# Four Helices Against a Phosphatase Surface: A Case Study in Side-Chain Choice

The target is a histidine phosphatase family protein from Sphingobacteriaceae, and the binder is an 82-residue minibinder.

Target sequence: MAKELIIIRHAKSDWGNANLSDFDRPLNKRGRTNAPEMAHRLVKQKIKPQLIVSSNALRAITTAKFFADTWQMPLDEIKQEPRIYEANVRTLLEVVNKLDNKFDQIALFGHNPGLTDLVNYFDGHIDNMPTCSVVLLQFPFNDWAMASEGTAKVLLFDYPKSGED

Starting design of the binder: MEPSPEEIEAAKRRIATDPALYRLLKREAFRGLNPEYRASRERIREGVAGGRMTLAELRAESERQLDIRERGYDELARRLLQ

Folding the sequences together gives this model.
């Protein structure tokens, strides 16, 4: 059975409170609107992960909770992976290579620029992942440890049409 | 003149976040214009499709690919700082 990775960049965040650390920056109103809308698009296409893995930065985990709610998945089962926060492609690849093989479809919520680099590492041909964009990747093997340069096929790339990037 | 490590890292961040610079990086460093990148990528694709590559060998080749990308970032960053 092929492995599928759903890569999702967190929804648009709020820059209006200079007293917050970057880690604690919340979603803005547009982000809170876009996240359930994009999740609904995935439900309509029958795309649902067996496991959700997310950066623990507020904007990422909040985005993941909107998707989990729409997928009717328990919020407390979202796996928080601190290494995703501000990760480069090398760190992100390590996270992907260590994913649990009992799950064939996994969603990973994170940040740019690492996510754009990761998609291109796996054989995407994109210039940027806008906020709340979704990339579905399919691998021709059943072991996450084999995920490597050029080994994925992009099945979907979708994003809010009116969102800022 | 030698740029500081901080200047190099800032330039790499700029490359990663500016679509025009990111396209330039992809073209020159880790797409069809770089023979080292293409040769390594082909070894991975053939090894996976043929089932002949061990996991250890695949990870070593994957690491080579990451090194190619990192050199590409470094080279472009230094060029922007000249």
């Amino acid at each position: 059975m092929a492995k599928e990775l759903i890569i999702i960049r967190h929804a648009k965040s709020d820059w209006g409170n200079a007293n917050l650390s970057d880690f604690d920056r919340p979603l803005n109103k547009r982000g809170r609107t876009n996240a359930p809308e994009m999740a609904h698009r995935l439900v309509k296409q029958k795309i649902k992960p067996q496991l959700i893995v997310s950066s623990n930065a507020l904007r990422a985990i909040t985005t993941a909770k909107f998707f989990a709610d729409t997928w009717q998945m328990p919020l407390d089962e979202i796996k928080q992976e601190p290494r995703i926060y501000e990760a480069n492609v090398r760190t992100l690849l390590e996270v992907v290579n260590k994913l649990d093989n009992k799950f064939d479809q996994i969603a990973l919520f994170g940040h740019n620029p690492g996510l754009t680099d990761l998609v291109n590492y796996f054989d995407g041909h994109i210039d940027n992942m806008p906020t709340c964009s979704v990339v579905l990747l399919q691998f021709p093997f059943n072991d996450w440890a084999m995920a490597s340069e050029g080994t994925a096929k992009v099945l979907l790339f979708d994003y809010p049409k009116s969102g800022e990037d | 003149m030698e740029p500081s490590p901080e200047e190099i890292e800032a330039a790499k961040r700029r490359i990663a976040t500016d679509p025009a610079l990111y396209r330039l990086l992809k073209r020159e460093a880790f797409r069809g214009l770089n023979p080292e990148y293409r040769a390594s990528r082909e070894r991975i694709r053939e090894g996976v499709a043929g089932g002949r590559m061990t996991l250890a060998e695949l990870r070593a080749e994957s690491e080579r690919q990451l090194d190619i990308r990192e050199r590409g970032y470094d080279e472009l960053a230094r060029r922007l700082l000249q």

The structures and the effects on binding described here are all computed, plausible estimates from a prediction model rather than laboratory measurements.

## The Arg90 and Gly150 contacts

The first mutant carries R45Q/E70A. In the starting design, which is the first working design, Arg45 on binder helix 3 has no steady contact with the target, while Glu70 on helix 4 forms a salt bridge with the target's Arg90. Predicted binding is reduced, so both swaps are dropped. Gln45 does gain a hydrogen bond to the backbone of the target's Gly150, but Ala70 touches nothing. The likelier cost is the lost acid, since alanine cannot pair with a positive charge.

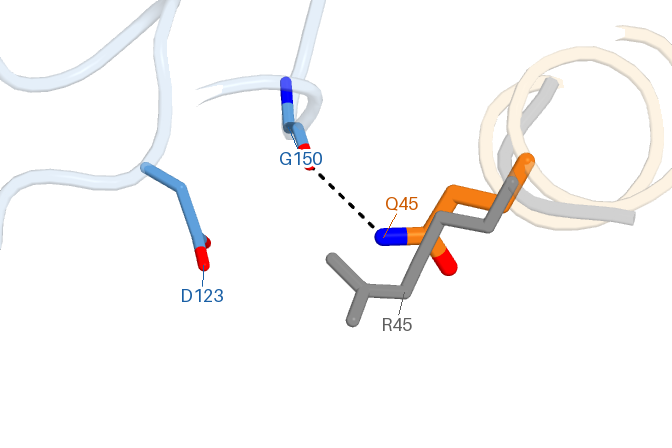
Close-up of R45Q near the target's Asp123 and Gly150, with the old side chain in gray, the new one in orange and the target's residues in blue. These views use one predicted model apiece and draw its polar contacts as dashes; the text counts only contacts that most of the models share.

## Asp127, Ala145 and Tyr121

The next mutant combines R23Q/L55A/R69E. Arg23 (helix 2) pairs with the target's Asp127, Leu55 (helix 4) rests against Ala145 and Met146, and Arg69 (helix 4) lies on Tyr121, bonds to the backbone of Asn120 and forms a salt bridge with Glu149. Computed binding is essentially unchanged, and the working design stays. Gln23 loses its contact, Ala55 keeps only Ala145, and Glu69 grazes Val89 and Tyr121. Binder Gln65 gains hydrogen bonds to Tyr121 and Glu149, which may offset some of the loss.

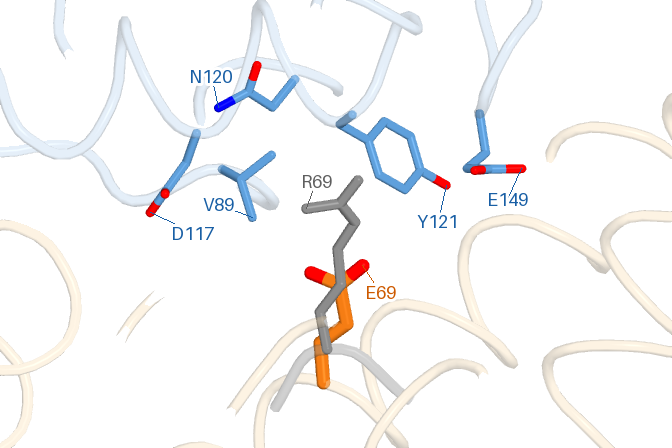
Close-up of R69E with the target's Val89, Asp117, Asn120, Tyr121 and Glu149.

R13L/L58F/R69I follows. Arg13 on helix 1 has no steady contact, Leu58 on helix 4 sits against the target's Met146 and Ser148, and Arg69 has the contacts just described. This combination is predicted to be very harmful and is not kept. The model finds no reliable placement for the mutant, so its new contacts cannot be read. Isoleucine cannot replace arginine's charge, though the other two swaps may share the blame.

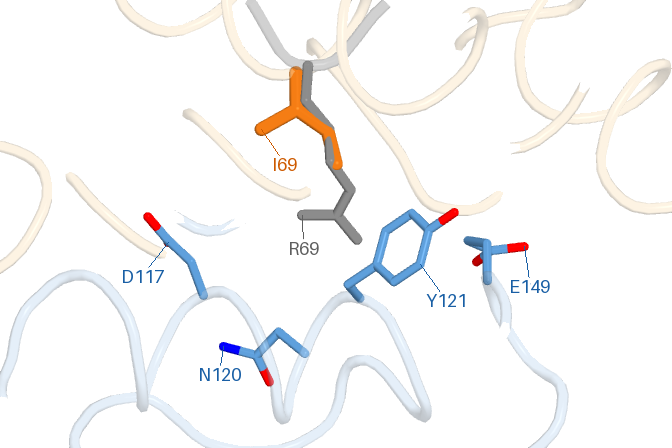
Close-up of R69I with the target's Asp117, Asn120, Tyr121 and Glu149.

## From Pro113 to Tyr121

A16G/R31Y/S62V touches three helices. Ala16 (helix 1) rests on the target's Pro113, Arg31 (helix 2) hydrogen-bonds to His125, and Ser62 (helix 4) bonds to Tyr121 through both backbone and side chain. The mutant is a better predicted binder and becomes the working design. Gly16 only brushes Pro113, Tyr31 has no steady contact yet, and Val62 lies loosely near Leu93, Tyr121 and Ser148. Elsewhere, binder Tyr22 reaches Asn120 and Val48 reaches Met146. The contacts do not clearly explain the gain, nor say which swap matters.

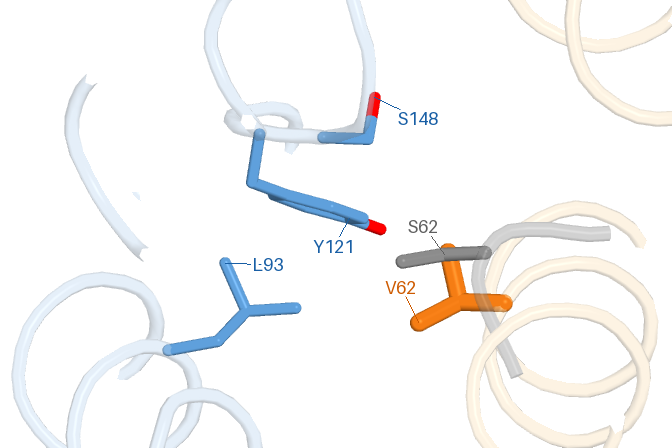
Close-up of S62V with the target's Leu93, Tyr121 and Ser148.

Built on that design, the next mutant is Y22N/Y37N/L66M. Tyr22 (helix 2) lies against the target's Asp117 and Asn120 and hydrogen-bonds to both, Tyr37 (helix 3) rests on Glu149, and Leu66 (helix 4) covers part of Arg90. Computed binding goes down, and the swaps are set aside. Asn22 keeps only a faint touch on Asp117 and Asn37 loses its contact, while Met66 covers both Arg90 and Tyr121. Asparagine is smaller than tyrosine and lacks its ring, which probably costs contact area.

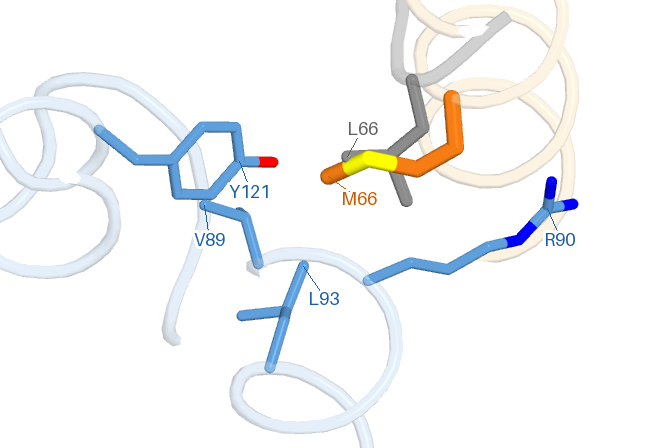
Close-up of L66M with the target's Val89, Arg90, Leu93 and Tyr121.

## The Glu149 loop and Pro140

In R23Q/F30I/I44R, the old Arg23 pairs with the target's Asp127, Phe30 (helix 2) lightly meets Asp117, and Ile44 (helix 3) lightly meets Ser148 and Glu149. The result is a much poorer predicted binder, and the working design stands. Yet Gln23 hydrogen-bonds to Asp127, and Arg44 forms a salt bridge with Glu149. Against this, binder Val48 loses the target's Phe141 and Met146. Placing a charge beside this nonpolar contact may disturb it, but the contacts do not fully explain so large a drop.

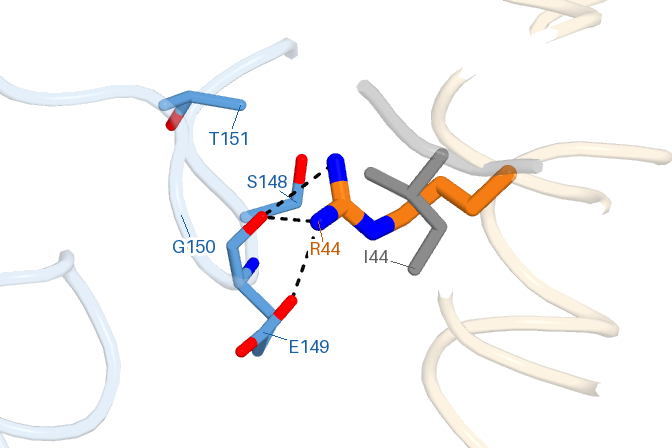
Close-up of I44R with the target's Ser148, Glu149, Gly150 and Thr151.

K26L/A49L comes next. Lys26 (helix 2) hydrogen-bonds to the backbone of the target's Ile126, whereas Ala49 (helix 3) has no steady contact. The pair is predicted to be helpful, and both swaps are carried forward. Leu26 gives up the old bond, but Leu49 settles against Pro140 and Thr151, and binder Tyr31 now reaches Glu149. The added nonpolar surface at position 49 is a plausible source of the gain, though the two swaps were not separated.

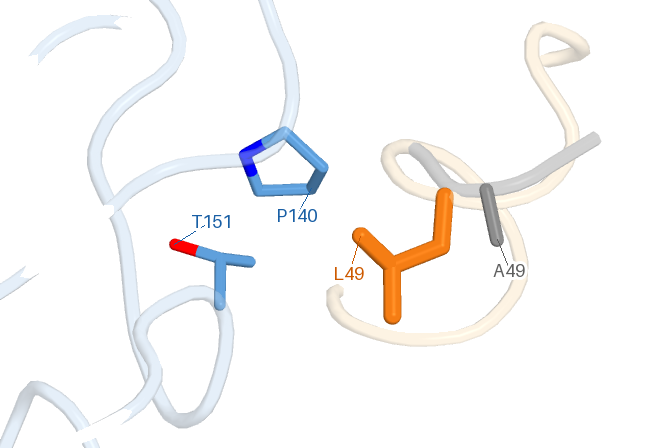
Close-up of A49L with the target's Pro140 and Thr151.

## Pro113, Asp127 and the Arg90 side

G16R/R23A alters helices 1 and 2. Gly16 just grazes the target's Pro113, and Arg23 holds a salt bridge with Asp127. Predicted binding is strongly reduced, leaving the working design in place. Arg16 presses on Pro113, but Ala23 reaches nothing, and binder Tyr22 loses its hydrogen bond to Asn120. Removing the positive charge facing Asp127 is one likely cost; the bulk added at position 16 may be another.

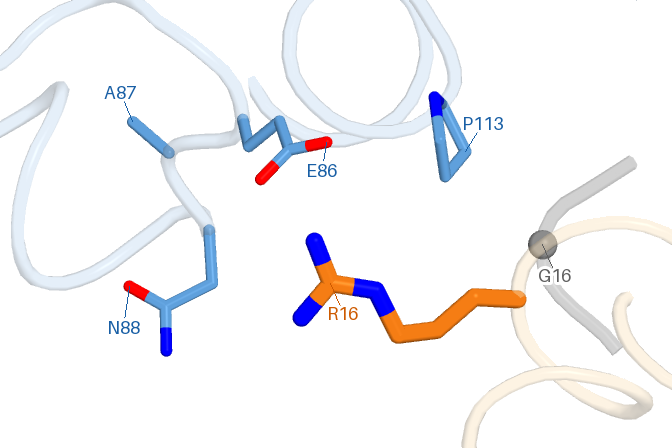
Close-up of G16R with the target's Glu86, Ala87, Asn88 and Pro113.

With I44V/L49A/D67P, the old Ile44 lightly touches the target's Ser148 and Glu149, Leu49 covers Pro140 and Thr151, and Asp67 (helix 4) pairs with Arg90. This is a far poorer predicted binder, so nothing is kept. Val44 stays in light contact, Ala49 touches nothing, and Pro67 merely skims Arg90. The lost leucine surface and the lost acid are both reasonable suspects.

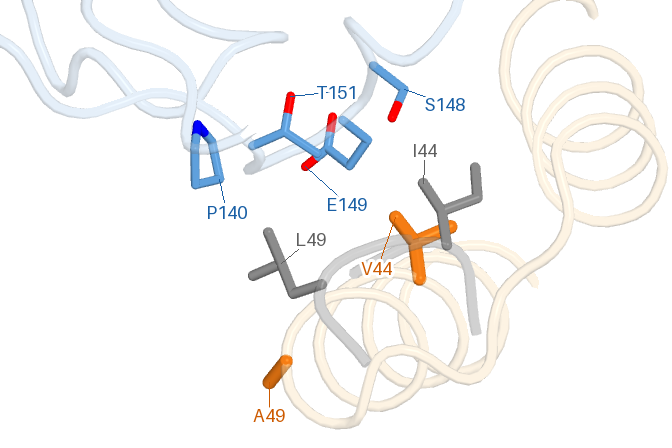
Close-up of I44V and L49A with the target's Pro140, Ser148, Glu149 and Thr151.

L66K/R69K puts two lysines on helix 4. Leu66 covers part of the target's Arg90, while Arg69, in this version of the design, pairs with Asp117 and lies on Tyr121. The mutant is predicted to be severely harmful and is discarded. It has no dependable modelled position, so new contacts are unknown. Lys66 would bring a positive charge toward Arg90, a likely source of repulsion.

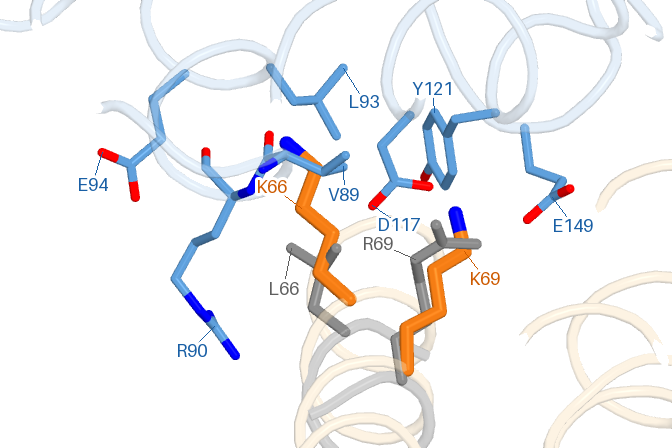
Close-up of L66K and R69K, laid onto the earlier design's pose, with the target's Val89, Arg90, Leu93, Glu94, Asp117, Tyr121 and Glu149.

## The Met146 contact

R45D/L58R/L66A changes three contact residues. Arg45 now hydrogen-bonds to the backbone of the target's Gly150, Leu58 rests on Met146, and Leu66 on Arg90. Computed binding falls sharply, and the working design remains. Again the model gives no trustworthy placement. Arginine at 58 would set a charge against nonpolar Met146, a probable mismatch, but all three swaps could contribute.

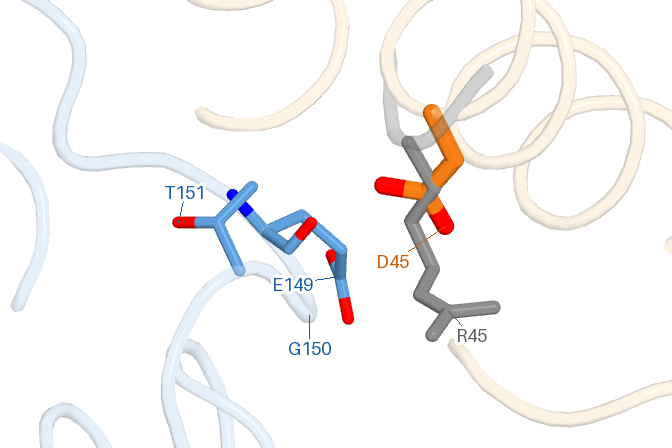
Close-up of R45D, laid onto the earlier design's pose, with the target's Glu149, Gly150 and Thr151.

L58Q/R59M returns to this stretch of helix 4. Leu58 sits on the target's Met146, and neighboring Arg59 lightly meets Ala145. The pair is predicted to be very harmful, and neither swap survives. Gln58 still covers Met146 and adds hydrogen bonds to the backbone of Ala145 and Met146; Met59 shifts to a slight touch on Asn97. A polar side chain may suit Met146 less well than leucine does, despite the added bonds.

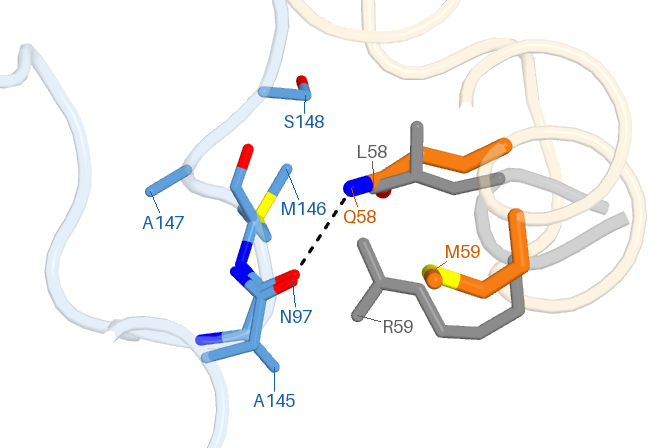
Close-up of L58Q and R59M with the target's Asn97, Ala145, Met146, Ala147 and Ser148.

## Around Asp117 and Glu149

E70L/Y73V lies near the end of helix 4. Glu70 now only skims the target's Asn88, and Tyr73 hydrogen-bonds to Asp117. Predicted binding is greatly reduced, so the old pair stays. Leu70 covers Arg90, but Val73 has no steady contact, and binder Tyr22 loses its packing against Asp117. Valine cannot form tyrosine's side-chain hydrogen bond, which is a likely part of the cost.

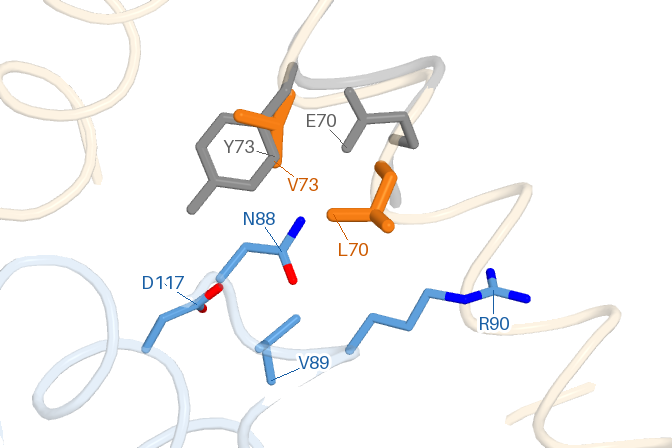
Close-up of E70L and Y73V with the target's Asn88, Val89, Arg90 and Asp117.

In L49R/R69F, the old Leu49 covers the target's Pro140 and Thr151, and Arg69 pairs with Asp117 while lying on Tyr121. The outcome is a far poorer predicted binder, and both swaps are rejected. Arg49 finds no steady contact; Phe69 lies against Val89 and Asp117 but has no charge to offer the latter. Losing that pairing probably hurts, as may losing Leu49's nonpolar contact.

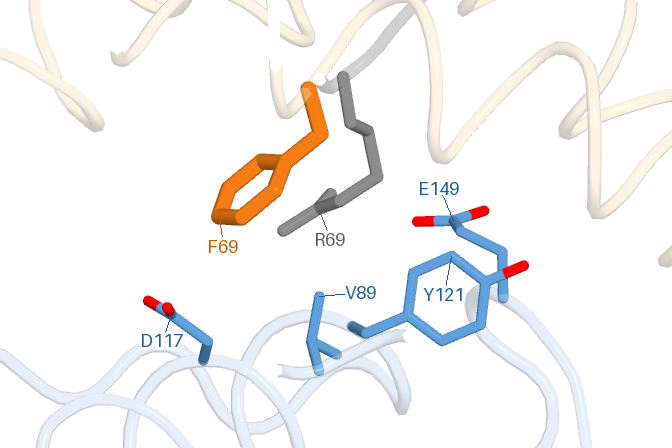
Close-up of R69F with the target's Val89, Asp117, Tyr121 and Glu149.

Y22M/L66D exchanges an aromatic residue and a nonpolar one. Tyr22 rests on the target's Thr116 and Asp117 and hydrogen-bonds to Asp117 and Asn120; Leu66 covers Arg90. Computed binding drops steeply, and the working design is retained. The mutant's placement is too uncertain to read. Methionine lacks the hydroxyl that tyrosine uses for hydrogen bonding, a likely loss, although L66D may matter as much.

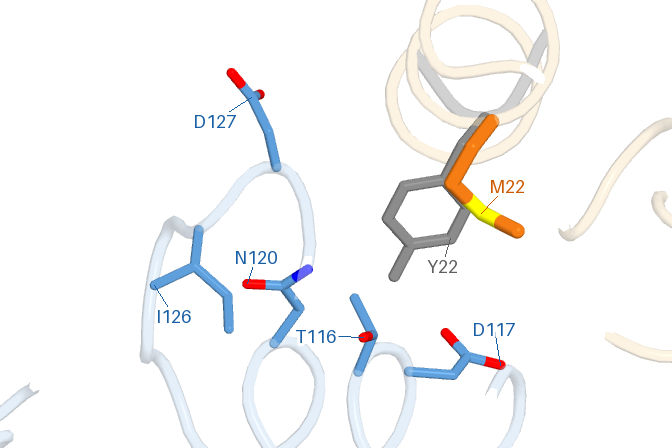
Close-up of Y22M, laid onto the earlier design's pose, with the target's Thr116, Asp117, Asn120, Ile126 and Asp127.

R23W/L49F/Q65D spans three helices. Arg23 pairs with the target's Asp127, Leu49 covers Pro140 and Thr151, and Gln65 (helix 4) touches and hydrogen-bonds to both Tyr121 and Glu149. The combination is predicted to be harmful, and the working design is unchanged. Trp23 only grazes Asp127, Phe49 keeps the leucine's contacts, and Asp65 sits beside Glu149. Two negative charges so close should repel, a probable contributor.

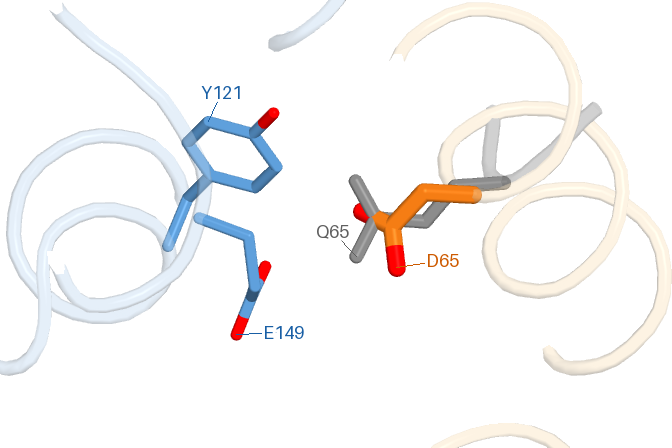
Close-up of Q65D with the target's Tyr121 and Glu149.

The best design overall is therefore the one carrying A16G/R31Y/S62V/K26L/A49L, predicted to be a far better binder than the starting design.

Final design of the binder: MEPSPEEIEAAKRRIGTDPALYRLLLREAFYGLNPEYRASRERIREGVLGGRMTLAELRAEVERQLDIRERGYDELARRLLQ

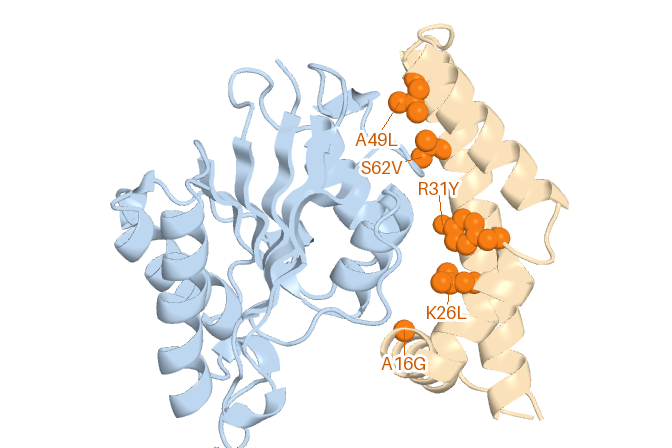
The whole final complex, with the target in pale blue, the binder in pale orange and the side chains that differ from the start shown as orange spheres.

## What this target wants from a binder

The predictions favor nonpolar side chains where the target is nonpolar. Leu49 suits Pro140 and Thr151, and Leu58 suits Met146; every mutant that replaces either leucine in the final design scores poorer, though always with other swaps present. Leu66 beside Arg90 follows the same pattern, with lysine, aspartate and alanine all appearing in very poor combinations.

Around the target's acidic Asp117, they favor Tyr22 and Tyr73, which combine bulk with hydrogen bonding, and Arg69, which adds charge. Arg69 carries a caveat: glutamate there was tolerated in one early combination. Arg23 facing Asp127 is also uncertain, since glutamine appeared in both a neutral and a very poor mutant.

Near the target's Arg90, acids such as Asp67 look worth keeping. Near Glu149, neutral Gln65 looks safer than an acid, and Tyr31 and Tyr37 add contact. Position 16 seems to accept a small residue, and Lys26 and Ser62 appear replaceable. What to avoid, on these predictions, is like charge facing like charge, and polar or shortened side chains where leucine covers the surface. A new contact alone is no guarantee: several much poorer mutants gained one.